# Editing a nanobody against a MerR family regulator

An arginine on one of the target's helices, flanked by leucines and met by both CDR1 and CDR3 of a nanobody, marked this binding site. The target was a MerR family transcriptional regulator from Solirubrobacterales, possibly a single domain of it.

Target sequence: MEEHITVAEVARRTEFAVSHIRYYERAGLLPHPLRIGRQLRYPISVLDRIRGIAEAREAGLSLAEIRELSELRERLAARRPMAVAHRPAR

Starting nanobody: QVQLVESGGGLVQAGGSLRLSCAASGFTDPIFVVAWYRQAPGKEREWVAAIILVRDTIKYADSVKGRFTISRDNAKNTVYLQMNSLKPEDTAVYYCYVISQRNYWGQGTQVTVSA

Predicted starting complex, target first:
Amino acid sequence: MEEHITVAEVARRTEFAVSHIRYYERAGLLPHPLRIGRQLRYPISVLDRIRGIAEAREAGLSLAEIRELSELRERLAARRPMAVAHRPAR
Amino acid sequence: QVQLVESGGGLVQAGGSLRLSCAASGFTDPIFVVAWYRQAPGKEREWVAAIILVRDTIKYADSVKGRFTISRDNAKNTVYLQMNSLKPEDTAVYYCYVISQRNYWGQGTQVTVSA
């Protein structure tokens, strides 16, 4: 089970405002948080996702372009069920 | 194996020109974005220009607009950065950055612009 951290801790480690983190999540660029009590918690992998978004934004991509890129990457990763490629053994 | 090879750096007088190349090899997945970054000694790395290959969209930092031009040669799997009207402030190591299934950095090429 992947560790989850508070949105406050995400903000502290990435130096992003909580509002920016929430904005990226609502834009579909981050995984949905878990609500535990009154706190939103994100999987710790969100730290790398935020860094990647920042790098893509610095490379001049819009949020729409970053979302399209993420969708292309997901489709590319999913195409591994193709008939001829080496597949992971059980 | 994936390789990014930058070339074309060197020493040039202010007002001169250089053309940088980023040659990509060993990629089994599509390349989505090629960007150029630069880093001067003691400074943070900064974005310079990018081409979004799937849309043929080109973007520039304000500091280089009108002086730098990014282009590509698909036959050679190479992206170029034409740098004209160079200034001493353009002195830096220039890095190629590629966004594919993973993100990749080149090792950099030195550009030095003398007064």
């Amino acid at each position: 089970m992947e560790e989850h951290i508070t949105v406050a801790e995400v903000a502290r480690r990435t130096e992003f405002a909580v509002s920016h983190i929430r904005y990226y999540e609502r834009a579909g660029l981050l995984p949905h948080p878990l609500r535990i009590g009154r706190q939103l918690r994100y999987p710790i992998s969100v730290l790398d996702r935020i860094r990647g978004i920042a790098e893509a934004r610095e490379a001049g991509l819009s949020l729409a372009e970053i979302r399209e890129l993420s969708e292309l990457r997901e489709r590319l990763a999913a195409r591994r069920p193709m008939a001829v490629a080496h597949r992971p053994a059980r | 194996q994936v390789q990014l090879v930058e070339s074309g750096g060197g020493l040039v007088q202010a007002g001169g020109s250089l053309r940088l190349s980023c040659a990509a090899s060993g990629f089994t997945d599509p390349i989505f974005v090629v960007a150029w970054y630069r880093q001067a000694p003691g400074k943070e790395r900064e974005w310079v220009a990018a081409i979004i290959l799937v849309r043929d969209t080109i973007k520039y930092a304000d500091s280089v607009k009108g002086r730098f031009t990014i282009s590509r040669d698909n036959a050679k799997n190479t992206v170029y950065l034409q740098m004209n009207s160079l200034k001493p402030e353009d002195t830096a190591v220039y890095y190629c950055y590629v966004i594919s299934q993973r993100n990749y950095w080149g090792q950099g090429t030195q550009v030095t612009v003398s007064a």

Every structure and binding verdict here came from prediction, not measurement. Numbering runs sequentially along each chain and follows no antibody scheme.

Initially, CDR1 lay against the target's leucines, CDR2 formed salt bridges with target E65 and E68, and CDR3 hydrogen-bonded to target E55 and R73. Each step edited the incumbent, meaning the best nanobody so far.

## CDR2 and CDR1 along the helices

The first step changed I to Y at position 52, where the isoleucine had rested on target L61. Predicted affinity was far higher, and this design became the incumbent. The tyrosine kept L61, lay against target E65 and hydrogen-bonded to its backbone and to target E68. Binder T57 also gained a bond to E65. A large ring with a polar tip probably suited this boundary between greasy and acidic surfaces.

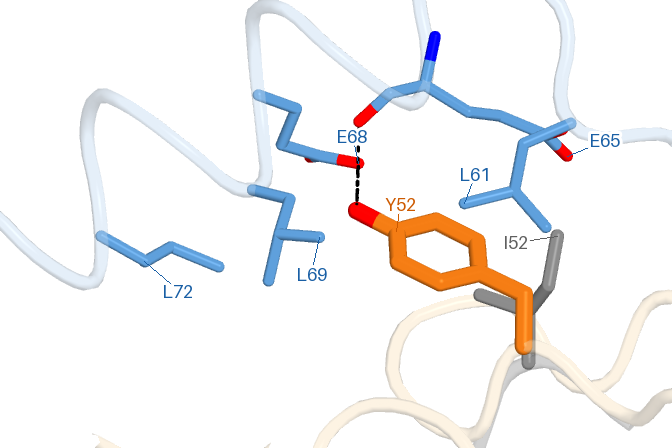
I to Y at position 52, with the old side chain gray, the new one orange, and target L61, E65 and E68 among the blue residues. Each close-up shows one of several predicted models, with close polar atoms joined by dashes; the text follows the consensus of the predictions, so the two can differ.

Step two combined D to N at position 29 with Y to F at position 52. D29 had touched target L76 and paired with R80, while Y52 had made the contacts just described. The variant was predicted to bind more weakly and was dropped. N29 kept only L76, and F52 touched target E65 and E68 without hydrogen bonds. Either the missing charge or the missing hydroxyl could have mattered.

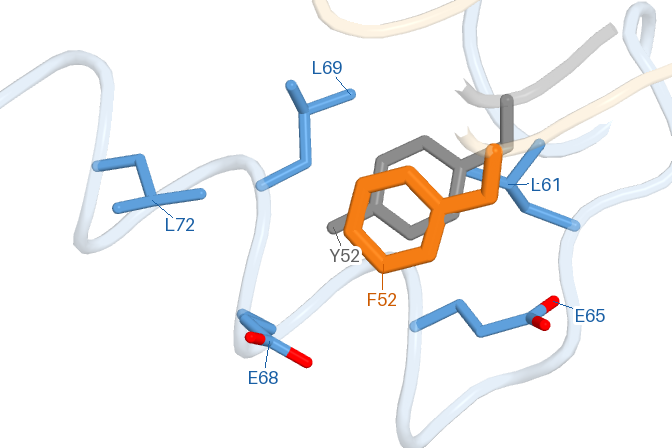
Y to F at position 52, beside target L61, E65 and E68.

## CDR3 and its charged neighbours

Step three changed Q to Y at position 101, whose glutamine had bonded to target R73 and leaned on L76. Predicted binding was about the same, so the glutamine stayed. The ring extended to target A77 and R80, but binder F32 lost touch with R73, perhaps offsetting the added surface.

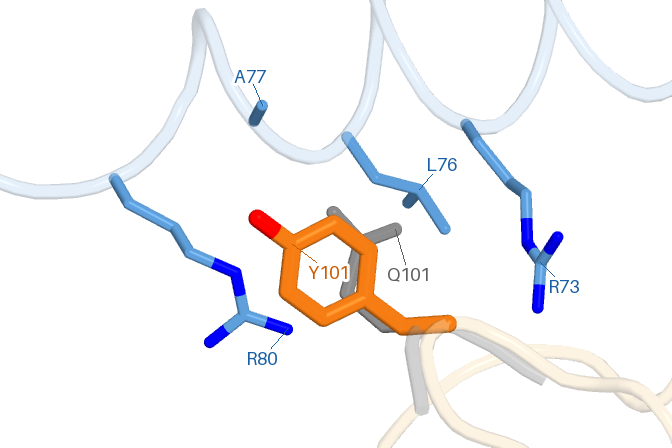
Q to Y at position 101, with target R73, L76, A77 and R80.

Step four paired Y to K at position 97 with R to E at position 102. Y97 had hydrogen-bonded to target E55, and R102 had grazed target R73. The pair was expected to enhance affinity and entered the incumbent. K97 only brushed target E55 and E58, as E102 did R73. Placing opposite charges near one another may have helped, though neither edit was tested alone.

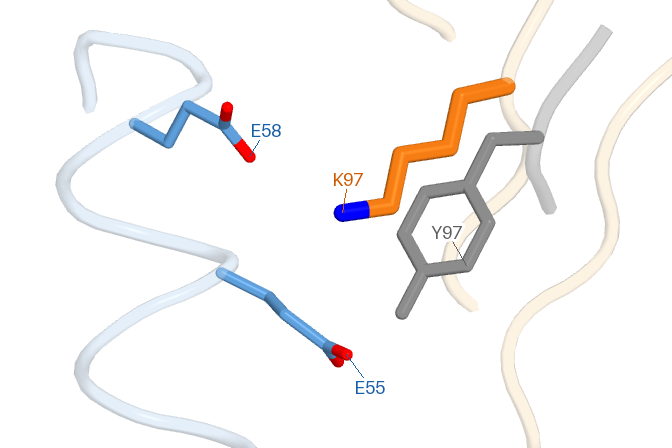
Y to K at position 97, near target E55 and E58.

## The centre and rim of the CDR1 and CDR2 surface

In step five, V to F at position 33 accompanied Y to L at position 52. Both old residues had touched target L61, with Y52 also engaging E65 and E68. Predicted affinity fell sharply, and neither edit was kept. F33 still met L61, but L52 touched only E65, and binder T57 lost its bond there. Lost polar contacts and added bulk at position 33 were both plausible causes.

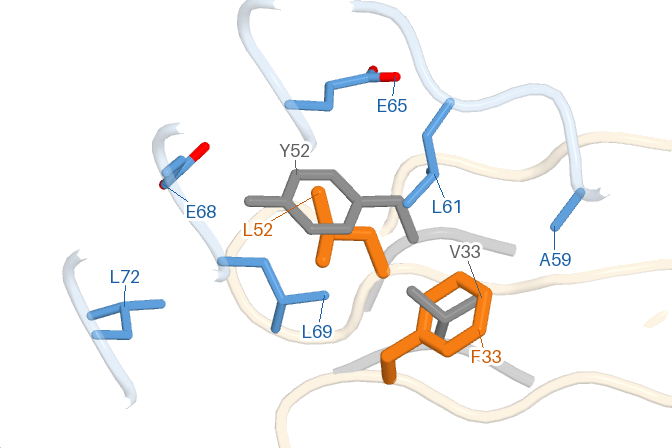
V to F at position 33 and Y to L at position 52, around target L61, E65 and E68.

Step six changed D to G at position 56, which had no lasting contact with the target. Expected affinity barely moved, and the incumbent stood. The glycine formed no steady contact either, suggesting that this position lay outside the working interface.

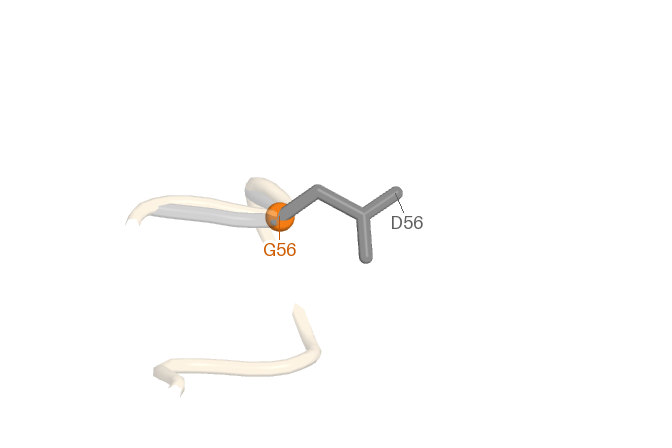
D to G at position 56, with the old binder overlaid on the new pose and no target residue near enough to draw.

Step seven joined D to N at position 29 with E to D at position 102. In this incumbent, D29 had touched only target L76, and E102 had skimmed R73. No real change in binding was predicted, so the edits were set aside. The replacements preserved those contacts, as might suit such conservative swaps, although binder Q101 lost a bond to the R73 backbone.

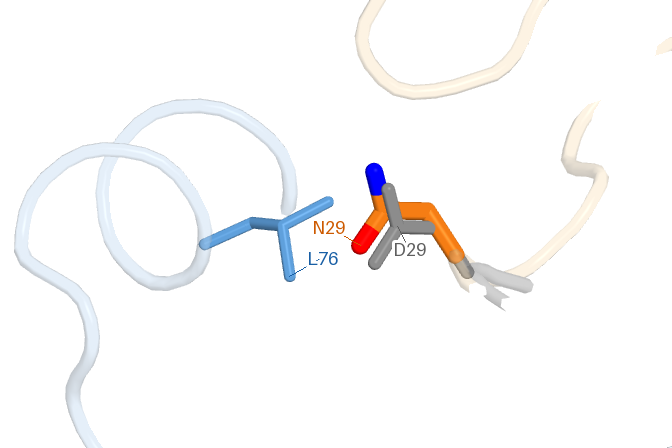
D to N at position 29 beside target L76, with the old binder overlaid on the new pose.

Step eight made D to N at position 29 alone, again where the aspartate had met target L76. Predicted affinity held level, and D29 remained. The asparagine rested on the same leucine, so the charge appeared dispensable. By inference, the phenylalanine was the likelier culprit in step two, though that background differed.

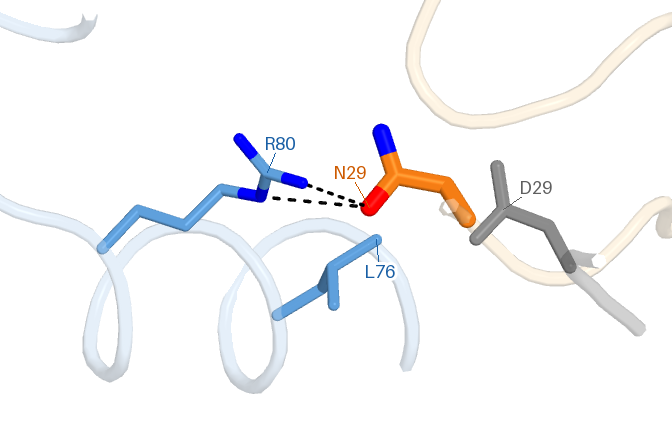
D to N at position 29, with target L76 and R80.

Step nine brought F to L at position 32 and Y to N at position 52. F32 had covered target L69, L72 and R73, while Y52 had spanned L61, E65 and E68. The variant was predicted to bind far more weakly and was discarded. It could not be placed reliably on the target, perhaps because too much aromatic surface had gone.

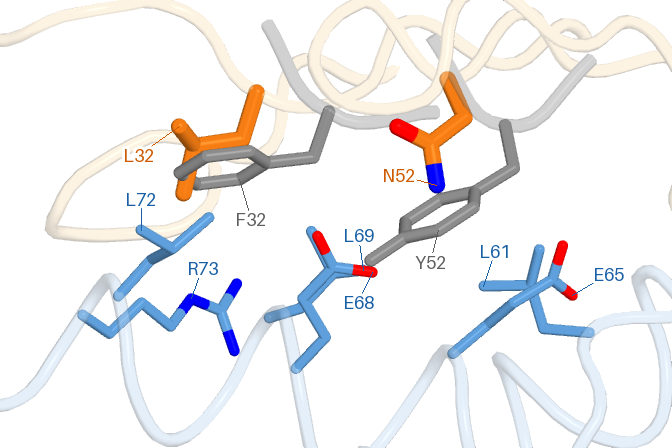
F to L at position 32 and Y to N at position 52, with target E65, E68, L69, L72 and R73.

Step ten coupled Y to N at position 52 with E to R at position 102, replacing the tyrosine on target L61, E65 and E68 and the glutamate near R73. These edits were expected to reduce affinity and were not adopted. N52 hydrogen-bonded to E65 without the ring's packing, and R102 returned a positive charge to the vicinity of R73. Either could have contributed.

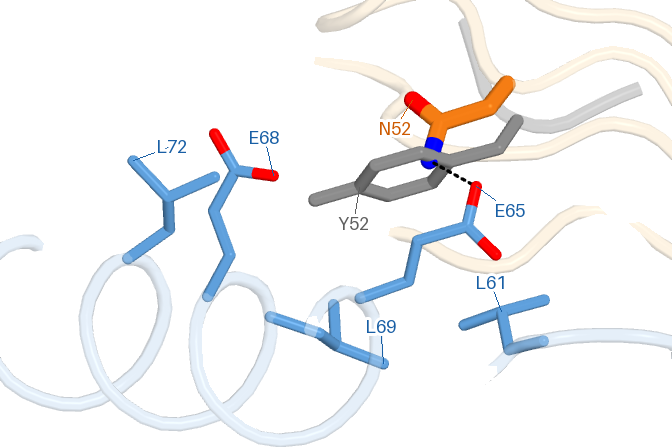
Y to N at position 52, facing target L61, E65 and E68.

Step eleven changed Y to P at position 52, removing the same ring from target L61, E65 and E68. Predicted affinity was far lower, and the tyrosine stayed. No trustworthy pose emerged. Proline offered neither reach nor a polar tip, and may also have distorted CDR2.

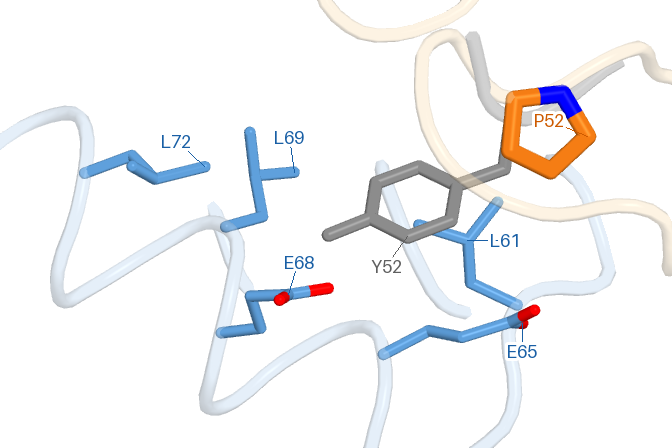
Y to P at position 52, overlaid on the earlier pose beside target L61, E65 and E68.

Step twelve tried Y to H at position 52, where the tyrosine had bonded to target E65 and E68 and covered L61. This was predicted to impair binding severely, leaving the incumbent in place. With no dependable pose, contacts could not explain the size of the loss. Histidine's shorter ring may have failed to span the site.

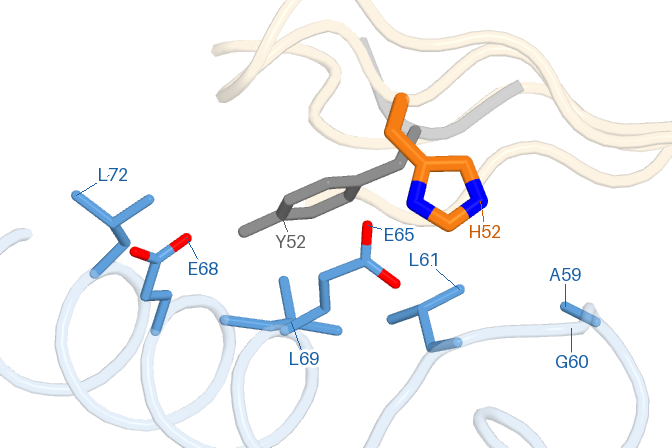
Y to H at position 52, among target G60, L61, E65 and E68.

## Around target L72, R73 and E55

Step thirteen combined V to D at position 54 with S to G at position 100. V54 had rested on target L72, and the S100 backbone had bonded to R73. Much weaker binding was predicted, and both edits were dropped. The pose was uncertain, but a charge against leucine or a floppier CDR3 could have been costly.

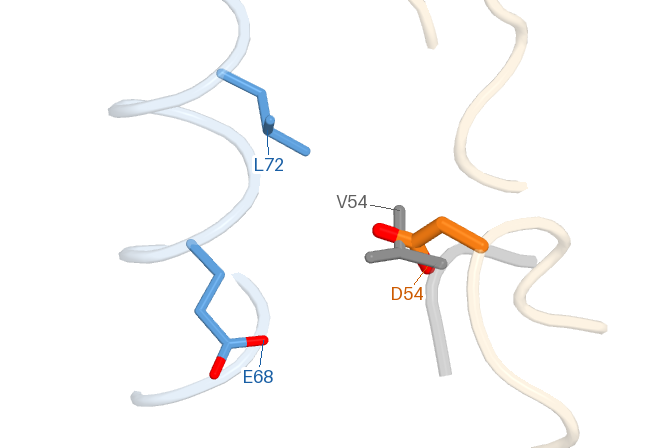
V to D at position 54, near target E68 and L72.

Step fourteen made S to I at position 100 and E to Y at position 102. The serine's backbone had bonded to target R73, which the glutamate had scarcely reached. Predicted affinity was lower, so the incumbent held. The nanobody shifted: I100 met target G52, A56 and L69 and bonded through its backbone to E55, while Y102 grazed target R51 and E55. Binder Y37, W47 and Y52 lost contacts, suggesting that the added bulk unsettled the wider fit.

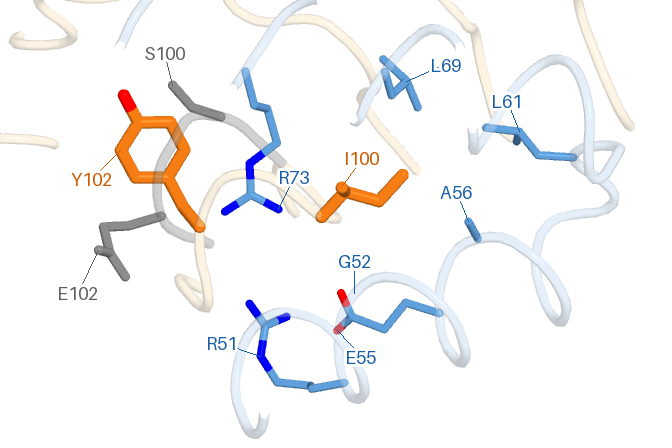
S to I at position 100 and E to Y at position 102 near target R51, E55, L69 and R73, with the old binder overlaid on the new pose.

Step fifteen paired Q to Y at position 101 with N to S at position 103. Q101 had touched target L76 and bonded to the R73 backbone, and N103 had bonded to target E55 and R73. The design was predicted to bind more tightly and became the incumbent. Y101 lay across target L76, A77 and R80, its backbone bonding to R73. S103 kept the asparagine's partners, and binder K97 and I99 settled against E55. Since the tyrosine alone had been neutral earlier, the gain may have depended on the smaller serine or the changed CDR3 background.

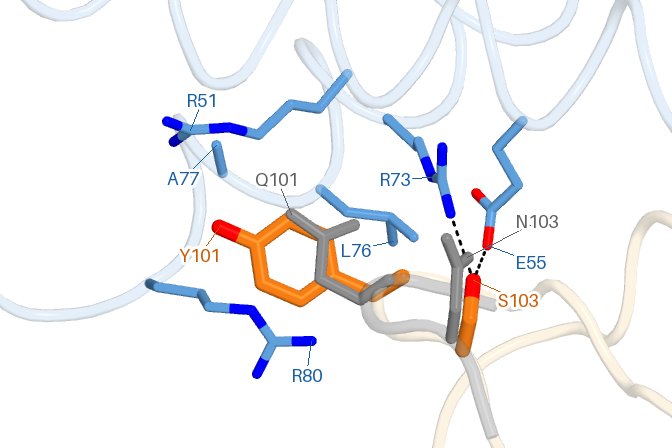
Q to Y at position 101 and N to S at position 103, with target E55, R73, L76, A77 and R80.

## The aromatic side chains across the loops

Step sixteen introduced F to L at position 32 and Y to H at position 52. F32 had lain on target L69, L72 and L76, and Y52 on L61, E65 and E68, bonding to E68. Predicted affinity dropped steeply, and the pair was rejected. L32 no longer reached L76, and H52 lost E68. Shorter reach was a likely cause, with histidine already implicated by step twelve.

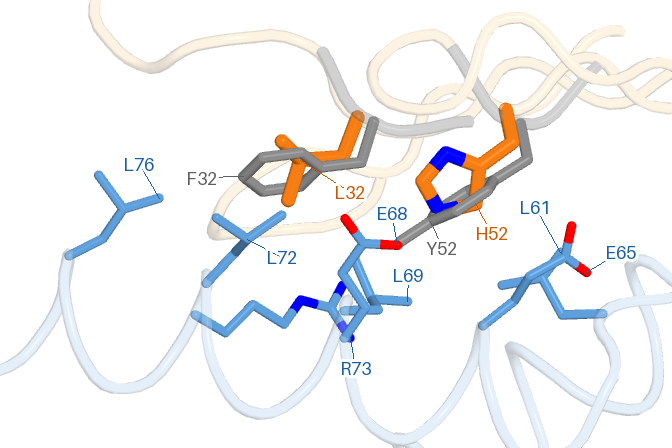
F to L at position 32 and Y to H at position 52, with target L61, E65, E68, L72 and L76.

Step seventeen combined Y to H at position 52 with Y to F at position 101. Y52 had engaged target L61, E65 and E68, and Y101 target R73, L76, A77 and R80. The edits were expected to reduce affinity greatly and were not carried forward. F101 retained its predecessor's partners, whereas H52 again lost E68 and binder T57 lost E65, pointing to histidine as the likelier cause.

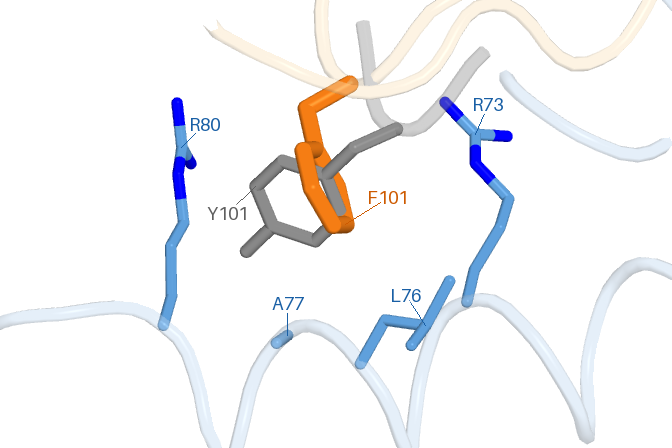
Y to F at position 101, against target R73, L76, A77 and R80.

Step eighteen made Y to L at position 52 alone, replacing the ring on target L61, E65 and E68. Binding was predicted to weaken, so Y52 remained. The leucine touched L61 and E65 but missed E68, while binder V54 and T57 lost their contacts. Hydrophobic packing alone apparently fell short. The larger loss in step five hinted that F33 had added a penalty, albeit in another background.

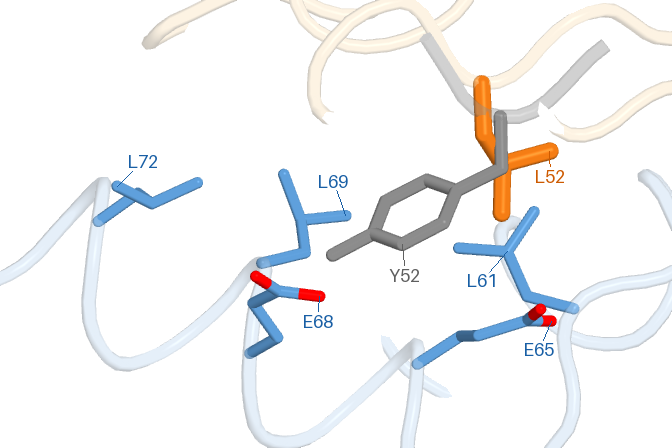
Y to L at position 52, beside target L61, E65 and E68.

Step nineteen joined Y to D at position 52 with S to D at position 103. Y52 had sat against target L61, E65 and E68, and S103 had bonded to target E55 and R73. Predicted affinity was much lower, and the incumbent stood. No reliable pose resulted, but either aspartate might have been repelled by the target's glutamates.

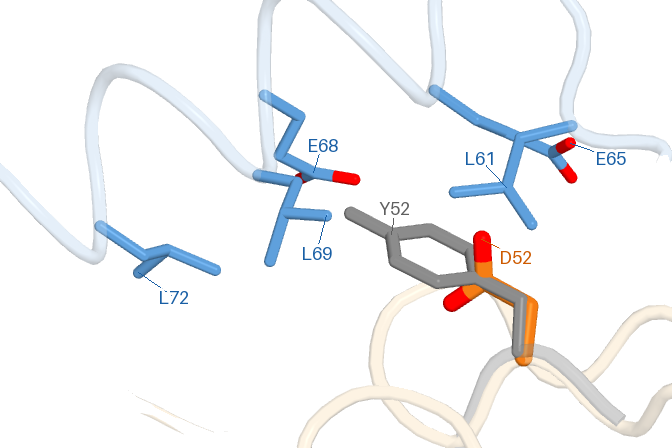
Y to D at position 52, overlaid on the earlier pose near target L61, E65 and E68.

## The whole interface

The best design came from step fifteen and was predicted, with a confidently modelled interface, to bind far more tightly than the start. It carried Y52, K97, E102, Y101 and S103.

Final nanobody: QVQLVESGGGLVQAGGSLRLSCAASGFTDPIFVVAWYRQAPGKEREWVAAIYLVRDTIKYADSVKGRFTISRDNAKNTVYLQMNSLKPEDTAVYYCKVISYESYWGQGTQVTVSA

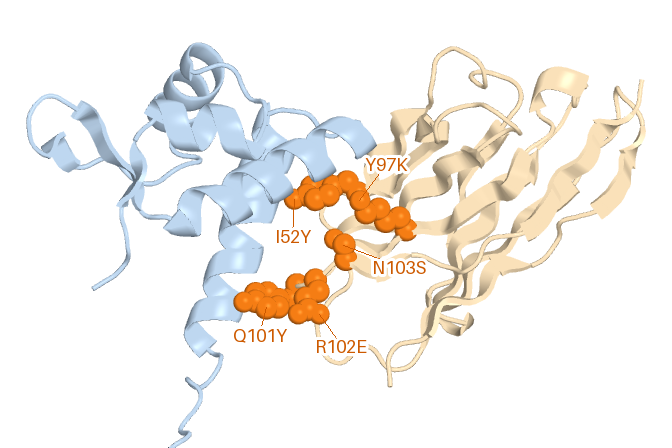
The final complex, with the target pale blue, the binder pale orange and side chains differing from the start as orange spheres.

Above all, the predictions favored tyrosine at binder position 52, whose ring covered target L61 and E65 while it hydrogen-bonded to E68. Every variant replacing it fared worse. Around it, the favored design kept hydrophobic F32, V33 and V54 against the target's leucines, W47 against target A59 and G60, and basic R55 and K59 opposite target E68 and E65.

In CDR3, the predictions favored two pairs of edits: a positive residue at 97 with a negative one at 102, complementing target E55 and R73, and an aromatic at 101 with a small hydrogen-bonding residue at 103. Positions 29 and 56 tolerated the swaps tried. Beyond losing Y52, the changes to avoid were shrinking position 32, enlarging 33, replacing S100, and placing acids at 54 or 103, though each was seen only alongside another edit.